Researcher: The target is a DUF2442 domain-containing protein from Desulfuromonadia, possibly just one domain: MQQVDVLPDYRLFVRFLDGLEGYVNMKSFLFSDQVGVFVDLRDPDRFTQAALVYGAVTWPGDLDLAPDAMYDQIKAVGEWNLD

The starting antibody Fv is: VH: QVKLVESGGGVVQPGRSLRLSCEASGFEFSDHGMHWVRQAPGKGLEWVAVIYANGSLKYYADSVKGRFTISRDNSKNTVFMQMDSLRAEDTAVYYCHRGSPSENKYFSYWGQGTLVTVSS VL: DIQMTQSPSTLSASVGDRVTITCRASQFDDYYFAWYQQKPGKAPKLLIYKASNLESGVPSRFSGSGSETHFTLTISSLQPDDVATYYCQERDIFTLTFGQGTKVEIK

A model of the two together, with the target as the first chain:
């Protein structure tokens, strides 16, 4: 992954090394009962700390999103809607 | 112990500029979004602007958009607000504020405020 | 885009009275909803966070309740130290919005 940008409403813009780009929508997941260890990302101060670590979108505390699942969803539909 | 200290307030004529500063200590400044909140004399609290930790996300109240610019210098633990084209209605105490939720707590810290008076 | 309406604007009550302040918000998000107390010449002080959680060091006579678009701050027995202006606050995720304030006075 080449780029991650934090957007309003718990969204990310991402671009992969091959030029594939799209959006990751996290709001529904973050406020669901399935949030688990990601609950801290409800804090905008934490969510805005998204960075690339070894090509994966990562937050402090080693919270990351699977880049293969993200790529497949963005390639198929243009976005990944976490739920 | 978290501490926020504002400075740079003063008396200026309409149309002039001021630069506010807020120096932070007692926490990892680079990890937190920083807000400016103002209060006109005898009036309520009005949120003005925010800059998030990476410095790339900024939001402004409609009343100041295009005239005020928020910025930060993480090496100096300081947030700034450049206020251009000041108007009488910008007269207020300006507070630096760090506020964020966490799982079991809401961290809420305020400075003492700095007074800006826009008057001829 | 958040619209907040706080009432009453001014409230006068006797020591020991139960007082209630209400706030209507355009969004229902208990996670970001807070109440602040402000005394003259001082910065605001957090009382209640996440709509109903009491901040450490705040007297237990303060409580918060509500959900969806209606929120309430209650002082079960008003004390002289509670003379202040109270603000509700919510968050459009990245930005803040404050209610207009309620000034509480002793008769």

Where do they meet?

Modeller: The site joins a largely helical stretch of the target, Arg42 to Gln49, with a strand and loop from Val6 to Tyr10, plus Phe31. Heavy-chain CDR-H1 hydrogen-bonds to Asp45, Arg46 and Gln49, while the light chain covers Pro44 and its surroundings. Numbering is sequential along each chain. All structures and outcomes here are computed rather than measured. Each variant is compared with the parent, the best design so far.

Researcher: Is the variant with heavy-chain p.Glu103Tyr and light-chain p.Tyr32Ile and p.Phe94Met a stronger binder?

Modeller: No, it is predicted to be far weaker, with no reliable pose. In the parent, light-chain Tyr32 hydrogen-bonds to target Tyr10 and the Arg42 backbone, and light-chain Phe94 lies against Leu7, Pro8, Pro44 and Thr48. Heavy-chain Glu103 only grazes Val39. Losing both rings may be costly, but the replacements cannot be separated.

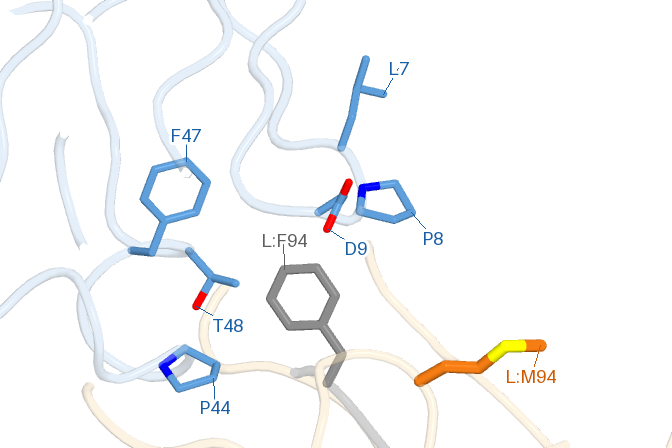
Light-chain p.Phe94Met overlaid on the parent's pose near Leu7, Pro8, Pro44 and Thr48, with the old side chain gray, the new one orange and target residues blue. Each close-up shows one of several predicted models, with close polar atoms joined by dashes; the text counts only contacts that most of the models share.

Researcher: How would you classify binding with heavy-chain p.Pro101Arg and light-chain p.Tyr31Glu and p.Arg91Trp?

Modeller: Greatly decreased in the prediction. Heavy-chain Pro101, in CDR-H3, sits against target Asp43 and Pro44. Light-chain Tyr31 meets Phe31 and Arg42, and light-chain Arg91 also touches Pro44. Larger side chains might crowd Pro44, though no dependable complex emerges to show it.

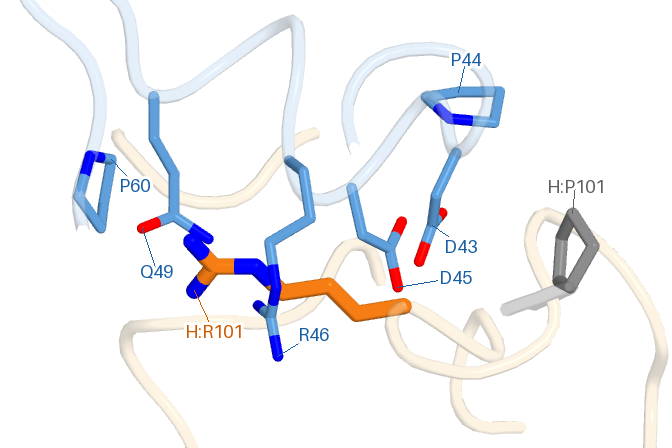
Heavy-chain p.Pro101Arg overlaid on the parent's pose near target Asp43, Pro44 and Asp45.

Researcher: Do you estimate that heavy-chain p.Leu57Ile with p.Pro101Leu improves, impairs or maintains binding?

Modeller: It likely impairs it severely. Heavy-chain Leu57, in CDR-H2, rests on target Val6 and Thr48 in the parent. Isoleucine branches closer to the backbone, and leaving proline frees CDR-H3. Either could matter, but the placement is too uncertain to say.

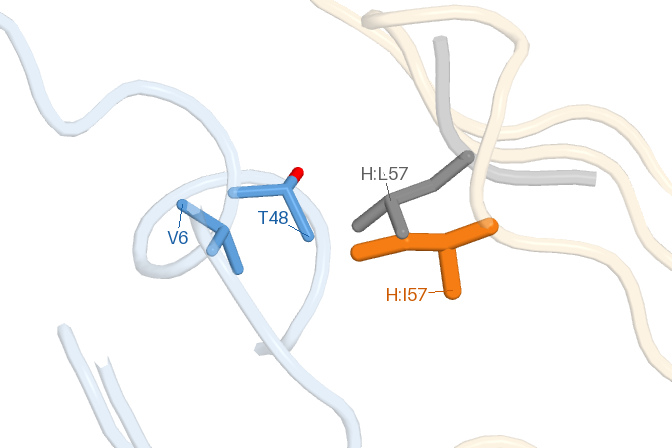
Heavy-chain p.Leu57Ile beside target Val6 and Thr48.

Researcher: Consider heavy-chain p.His32Tyr with p.Asn54Lys. Does that raise, lower or preserve binding?

Modeller: It lowers predicted binding, and the pose is unreliable. The parent's heavy-chain His32 hydrogen-bonds to target Asp45, whereas Asn54 in CDR-H2 hardly reaches Thr48. The histidine has more to lose, so I suspect that replacement.

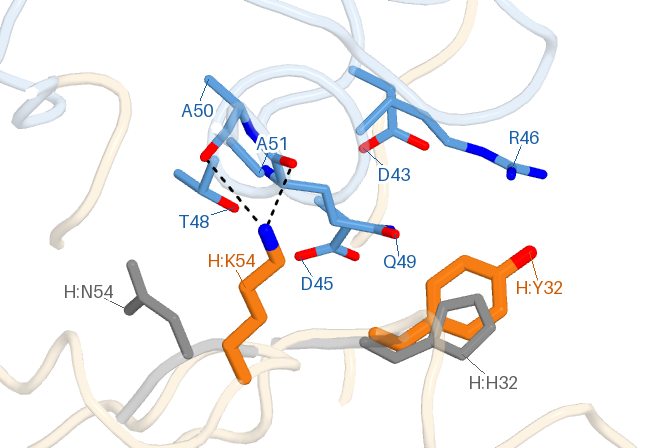
Heavy-chain p.Asn54Lys and p.His32Tyr near target Asp45, Thr48, Gln49 and Ala50.

Researcher: Does binding rise after heavy-chain p.Pro101Arg with light-chain p.Tyr31Leu?

Modeller: No, it is predicted to fall sharply, without a credible pose. Arginine might seem a good partner for target Asp43, yet both variants containing it fare badly. Leucine also removes the light-chain ring that meets Phe31 and Arg42, so the blame is unresolved.

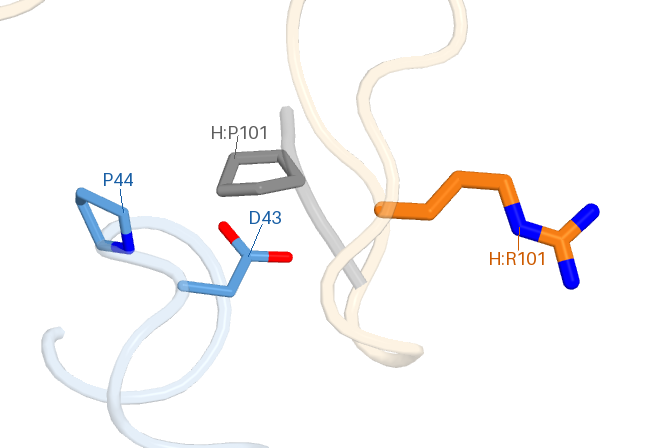
Heavy-chain p.Pro101Arg overlaid on the parent's pose beside target Asp43 and Pro44.

Researcher: Is the variant with heavy-chain p.Ser100Arg and p.Pro101His a stronger binder?

Modeller: No, it is expected to be much weaker. The parent's heavy-chain Ser100 just brushes target Asp43 and Asp45. Those acids could attract arginine, but adjacent bulky residues may not fit this part of CDR-H3. No trustworthy arrangement is found.

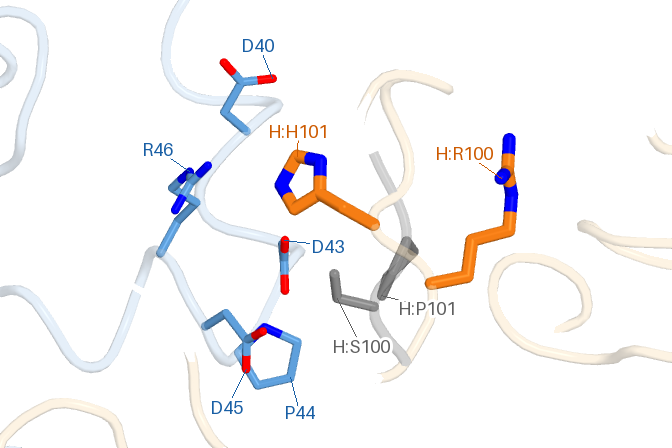
Heavy-chain p.Pro101His and p.Ser100Arg overlaid on the parent's pose near target Asp43, Pro44 and Asp45.

Researcher: How would you classify binding with heavy-chain p.Asn54Lys and light-chain p.Tyr31Glu and p.Ile93Phe?

Modeller: Increased in the prediction, so this becomes the parent. In CDR-L3, light-chain Ile93 touches target Asp9 and Tyr10; phenylalanine keeps those and adds Pro8, Pro44 and Phe47, a largely nonpolar patch suited to a ring. Heavy-chain Lys54 reaches farther than asparagine, lying along Gln49 and hydrogen-bonding to the Ala50 backbone. Light-chain Glu31 keeps Phe31 but loses Arg42. Nearby, heavy-chain Tyr52 shifts from Pro44 to Asp45, Ala53 gains Gln49, and Leu57 leaves Val6. No replacement can take sole credit.

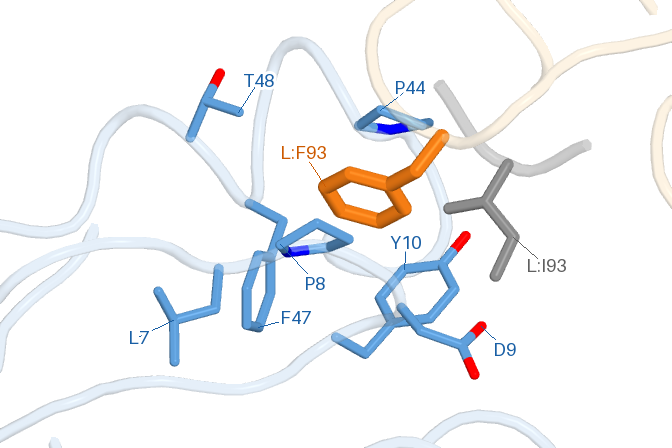
Light-chain p.Ile93Phe among target Pro8, Asp9, Tyr10, Pro44 and Phe47.

Researcher: What is your estimate for heavy-chain p.Pro101His with light-chain p.Phe93Arg?

Modeller: It likely impairs binding badly, leaving no convincing pose. Arginine puts a charge where light-chain Phe93 covers the target's nonpolar patch, which nearby Asp9 may not offset. Histidine at heavy-chain 101 also features in an earlier setback, so either could contribute.

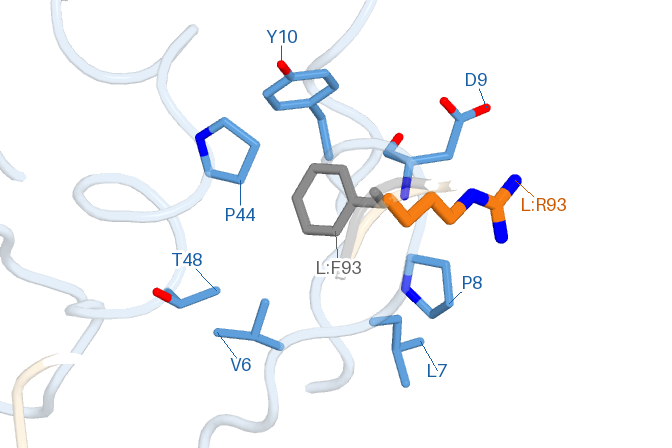
Light-chain p.Phe93Arg overlaid on the parent's pose near target Pro8, Asp9, Tyr10 and Pro44.

Researcher: Consider heavy-chain p.His32Tyr alone. Does it raise, lower or preserve binding?

Modeller: It lowers modelled binding. The hydrogen bond to target Asp45 disappears, and tyrosine only skims Asp43 and Asp45. Its longer side chain probably puts the donor in the wrong place. This isolates the replacement and supports the earlier suspicion about it.

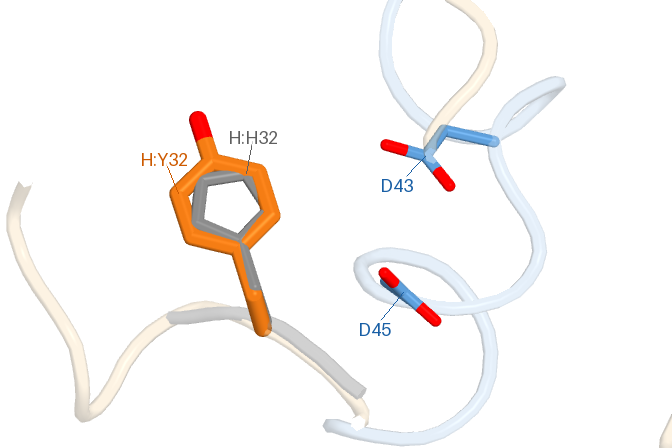
Heavy-chain p.His32Tyr beside target Asp43 and Asp45.

Researcher: Does binding rise after heavy-chain p.Pro101Leu with light-chain p.Glu31Tyr?

Modeller: Yes, it is predicted to rise, and both are carried forward. The restored CDR-L1 tyrosine regains target Arg42 while keeping Phe31; a broad ring can lie against both. Heavy-chain Leu101 keeps Asp43 but gives up Pro44. The tyrosine may supply the gain, though it is not isolated. Leucine is evidently tolerated in this parent, despite its earlier showing alongside heavy-chain p.Leu57Ile.

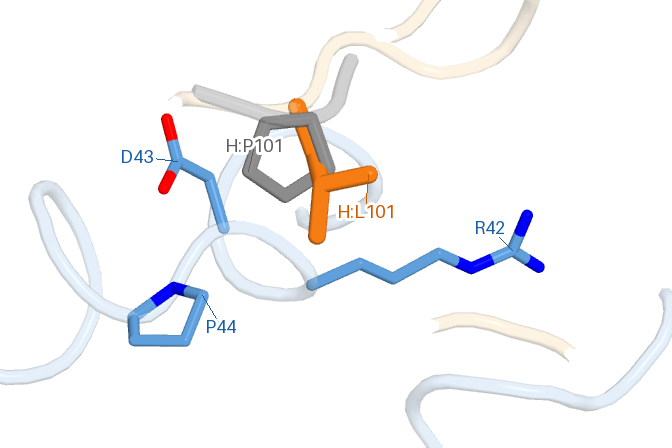
Heavy-chain p.Pro101Leu near target Arg42, Asp43 and Pro44.

Researcher: Is the variant with heavy-chain p.Gly33Asp, p.Tyr52Val and p.Leu101Asp a stronger binder?

Modeller: No, it is predicted to be far weaker and cannot be placed reliably. Heavy-chain Gly33 hydrogen-bonds through its backbone to target Asp45, and Leu101 adjoins Asp43, so both new aspartates would face like charges. Valine also removes the heavy-chain ring resting on Thr48. Repulsion is plausible but unproven.

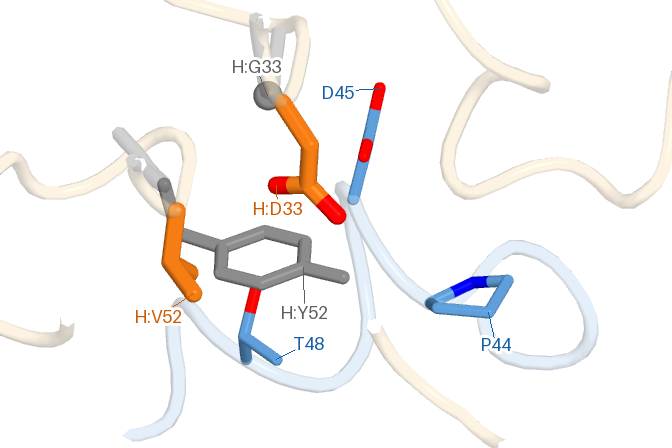
Heavy-chain p.Tyr52Val and p.Gly33Asp overlaid on the parent's pose near target Pro44, Asp45 and Thr48.

Researcher: How would you classify the effect of light-chain p.Tyr32Phe on binding?

Modeller: Increased, as modelled, making this the new parent. The CDR-L1 ring stays on target Pro44, while the hydrogen bond to Tyr10 goes with the hydroxyl. The contacts alone do not explain the gain. Perhaps that bond fails to repay the cost of taking the hydroxyl out of water.

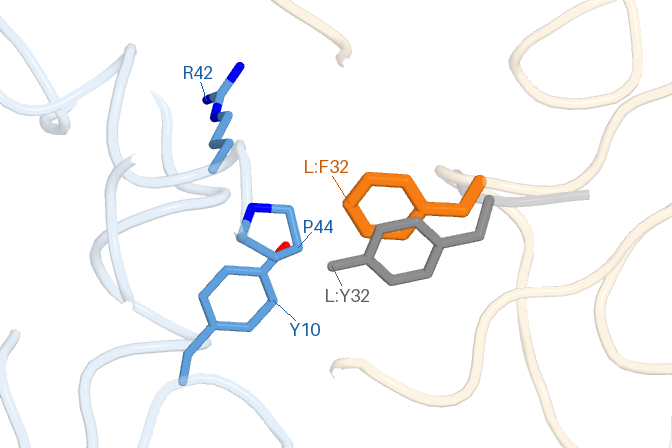
Light-chain p.Tyr32Phe near target Tyr10, Arg42 and Pro44.

Researcher: What is your estimate for light-chain p.Phe93Trp with p.Phe94Leu?

Modeller: It likely impairs binding greatly. Light-chain Trp93 touches the same target residues as phenylalanine. Leu94, however, meets Pro44 and Thr48 while losing the strand at Val6, Leu7 and Pro8. Heavy-chain Tyr52 also leaves Thr48, and Lys54 leaves Gln49. The lost strand packing is a plausible cause, although the larger tryptophan could also displace its neighbours.

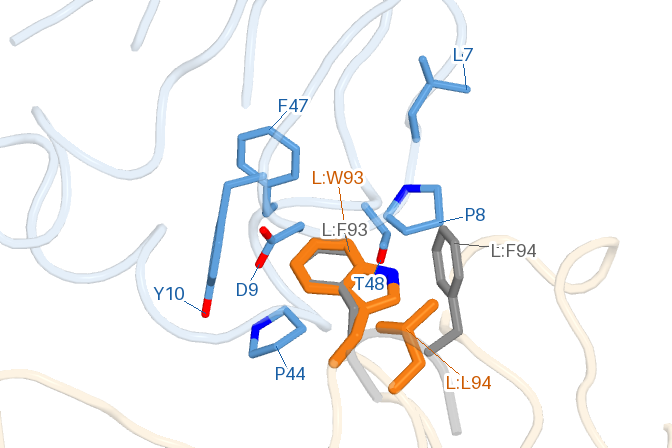
Light-chain p.Phe93Trp and p.Phe94Leu near target Leu7, Pro8, Tyr10, Pro44, Phe47 and Thr48.

Researcher: Consider heavy-chain p.Asp31His, p.Leu57Tyr and p.Leu101Ala. Do they raise, lower or preserve binding?

Modeller: They roughly preserve predicted binding, so the parent stays. Heavy-chain His31 loses the aspartate's salt bridge to target Arg46 but retains the backbone hydrogen bond to Gln49. Tyr57 trades Thr48 for packing on Val6 and a hydrogen bond to its backbone. Ala101 hydrogen-bonds through its own backbone to Asp43, which leucine by now scarcely touches. Gains and losses may cancel.

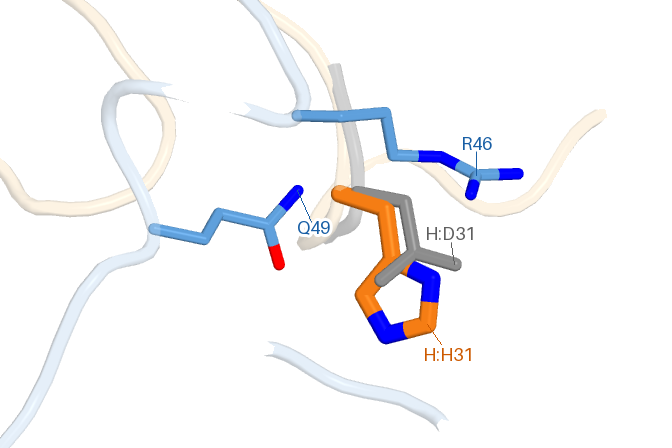
Heavy-chain p.Asp31His beside target Arg46 and Gln49.

Researcher: Does binding rise after heavy-chain p.Ala53Pro with light-chain p.Phe93Ile and p.Phe94Ser?

Modeller: No, it falls in the prediction. Light-chain Ile93 loses target Pro8 and Asp9, and Ser94 retains only Pro8. Heavy-chain Pro53 touches Gln49 as alanine does, but heavy-chain Asp31 loses its bond there, and light-chain Arg91 leaves Pro44. New CDR-H2 contacts with Val6, Pro8 and Pro44 apparently cannot compensate. The smaller CDR-L3 side chains probably cover the surface less well.

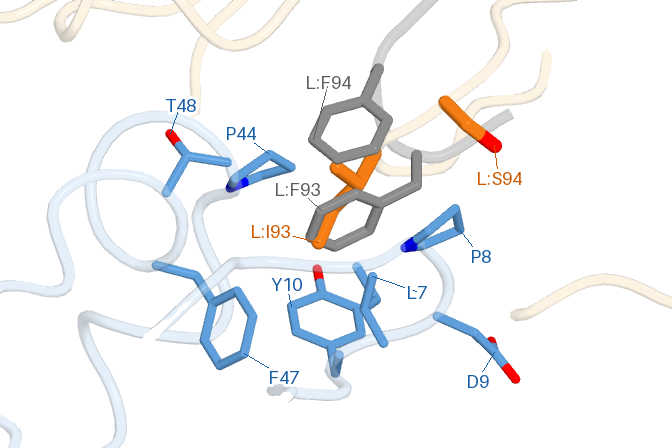
Light-chain p.Phe93Ile and p.Phe94Ser near target Pro8, Asp9, Tyr10, Pro44 and Phe47.

Researcher: Is the variant with heavy-chain p.Gly33Phe and light-chain p.Arg91Val a stronger binder?

Modeller: No, it is expected to be much weaker, with no settled pose. A ring at heavy-chain 33 may obstruct the backbone's approach to target Asp45, and valine may be too short to reach Pro44 as light-chain Arg91 does. Their effects cannot be told apart.

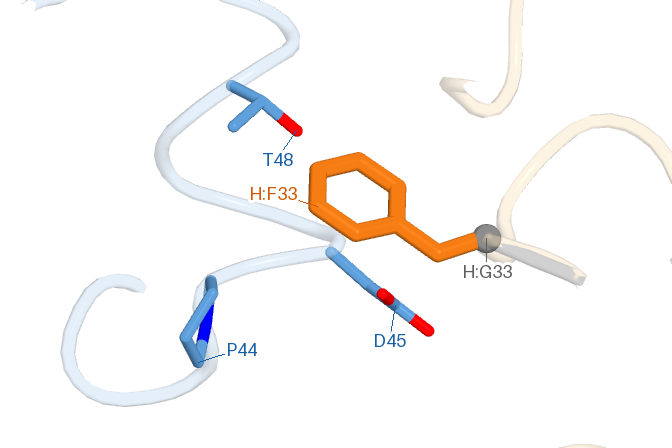
Heavy-chain p.Gly33Phe overlaid on the parent's pose near target Pro44, Asp45 and Thr48.

Researcher: Which design is best overall?

Modeller: The one carrying heavy-chain p.Asn54Lys and p.Pro101Leu with light-chain p.Tyr32Phe and p.Ile93Phe. It is predicted to bind far better than the start, with a confidently modelled interface. Its sequence is: VH: QVKLVESGGGVVQPGRSLRLSCEASGFEFSDHGMHWVRQAPGKGLEWVAVIYAKGSLKYYADSVKGRFTISRDNSKNTVFMQMDSLRAEDTAVYYCHRGSLSENKYFSYWGQGTLVTVSS VL: DIQMTQSPSTLSASVGDRVTITCRASQFDDYFFAWYQQKPGKAPKLLIYKASNLESGVPSRFSGSGSETHFTLTISSLQPDDVATYYCQERDFFTLTFGQGTKVEIK

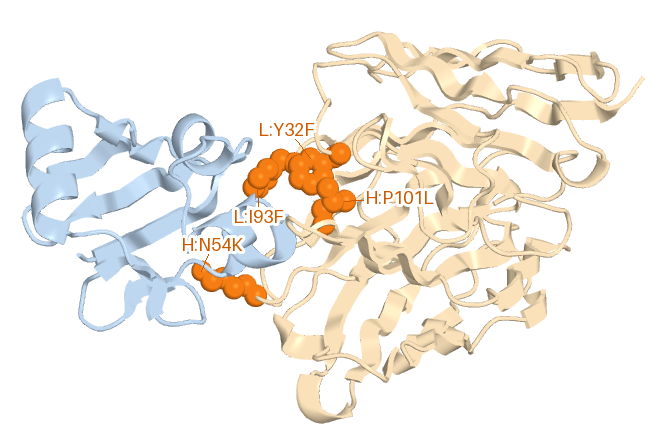
The final complex, with the target pale blue, the binder pale orange and side chains differing from the start as orange spheres.

Researcher: What does this target want from a binder?

Modeller: The predictions favor light-chain aromatic packing beside heavy-chain polar contacts. On the light chain, they favor Phe93 across target Pro8 to Tyr10, Pro44 and Phe47, Phe94 along the Val6 to Pro8 strand, Phe32 on Pro44, and Tyr31 against Phe31 and Arg42. On the heavy chain, they favor His32 and Gly33 hydrogen-bonding to Asp45, with Lys54 reaching Gln49 and Ala50. Heavy-chain Tyr52 and light-chain Arg91 are worth keeping, while heavy-chain 31, 57 and 101 allow some variation.

They disfavor tyrosine at heavy-chain 32, bulk or negative charge at heavy-chain 33, arginine, histidine or aspartate at heavy-chain 101, and replacing either CDR-L3 phenylalanine. Only the preferences for heavy-chain His32 and light-chain Phe32 rest on single replacements; the others are inferred from combinations.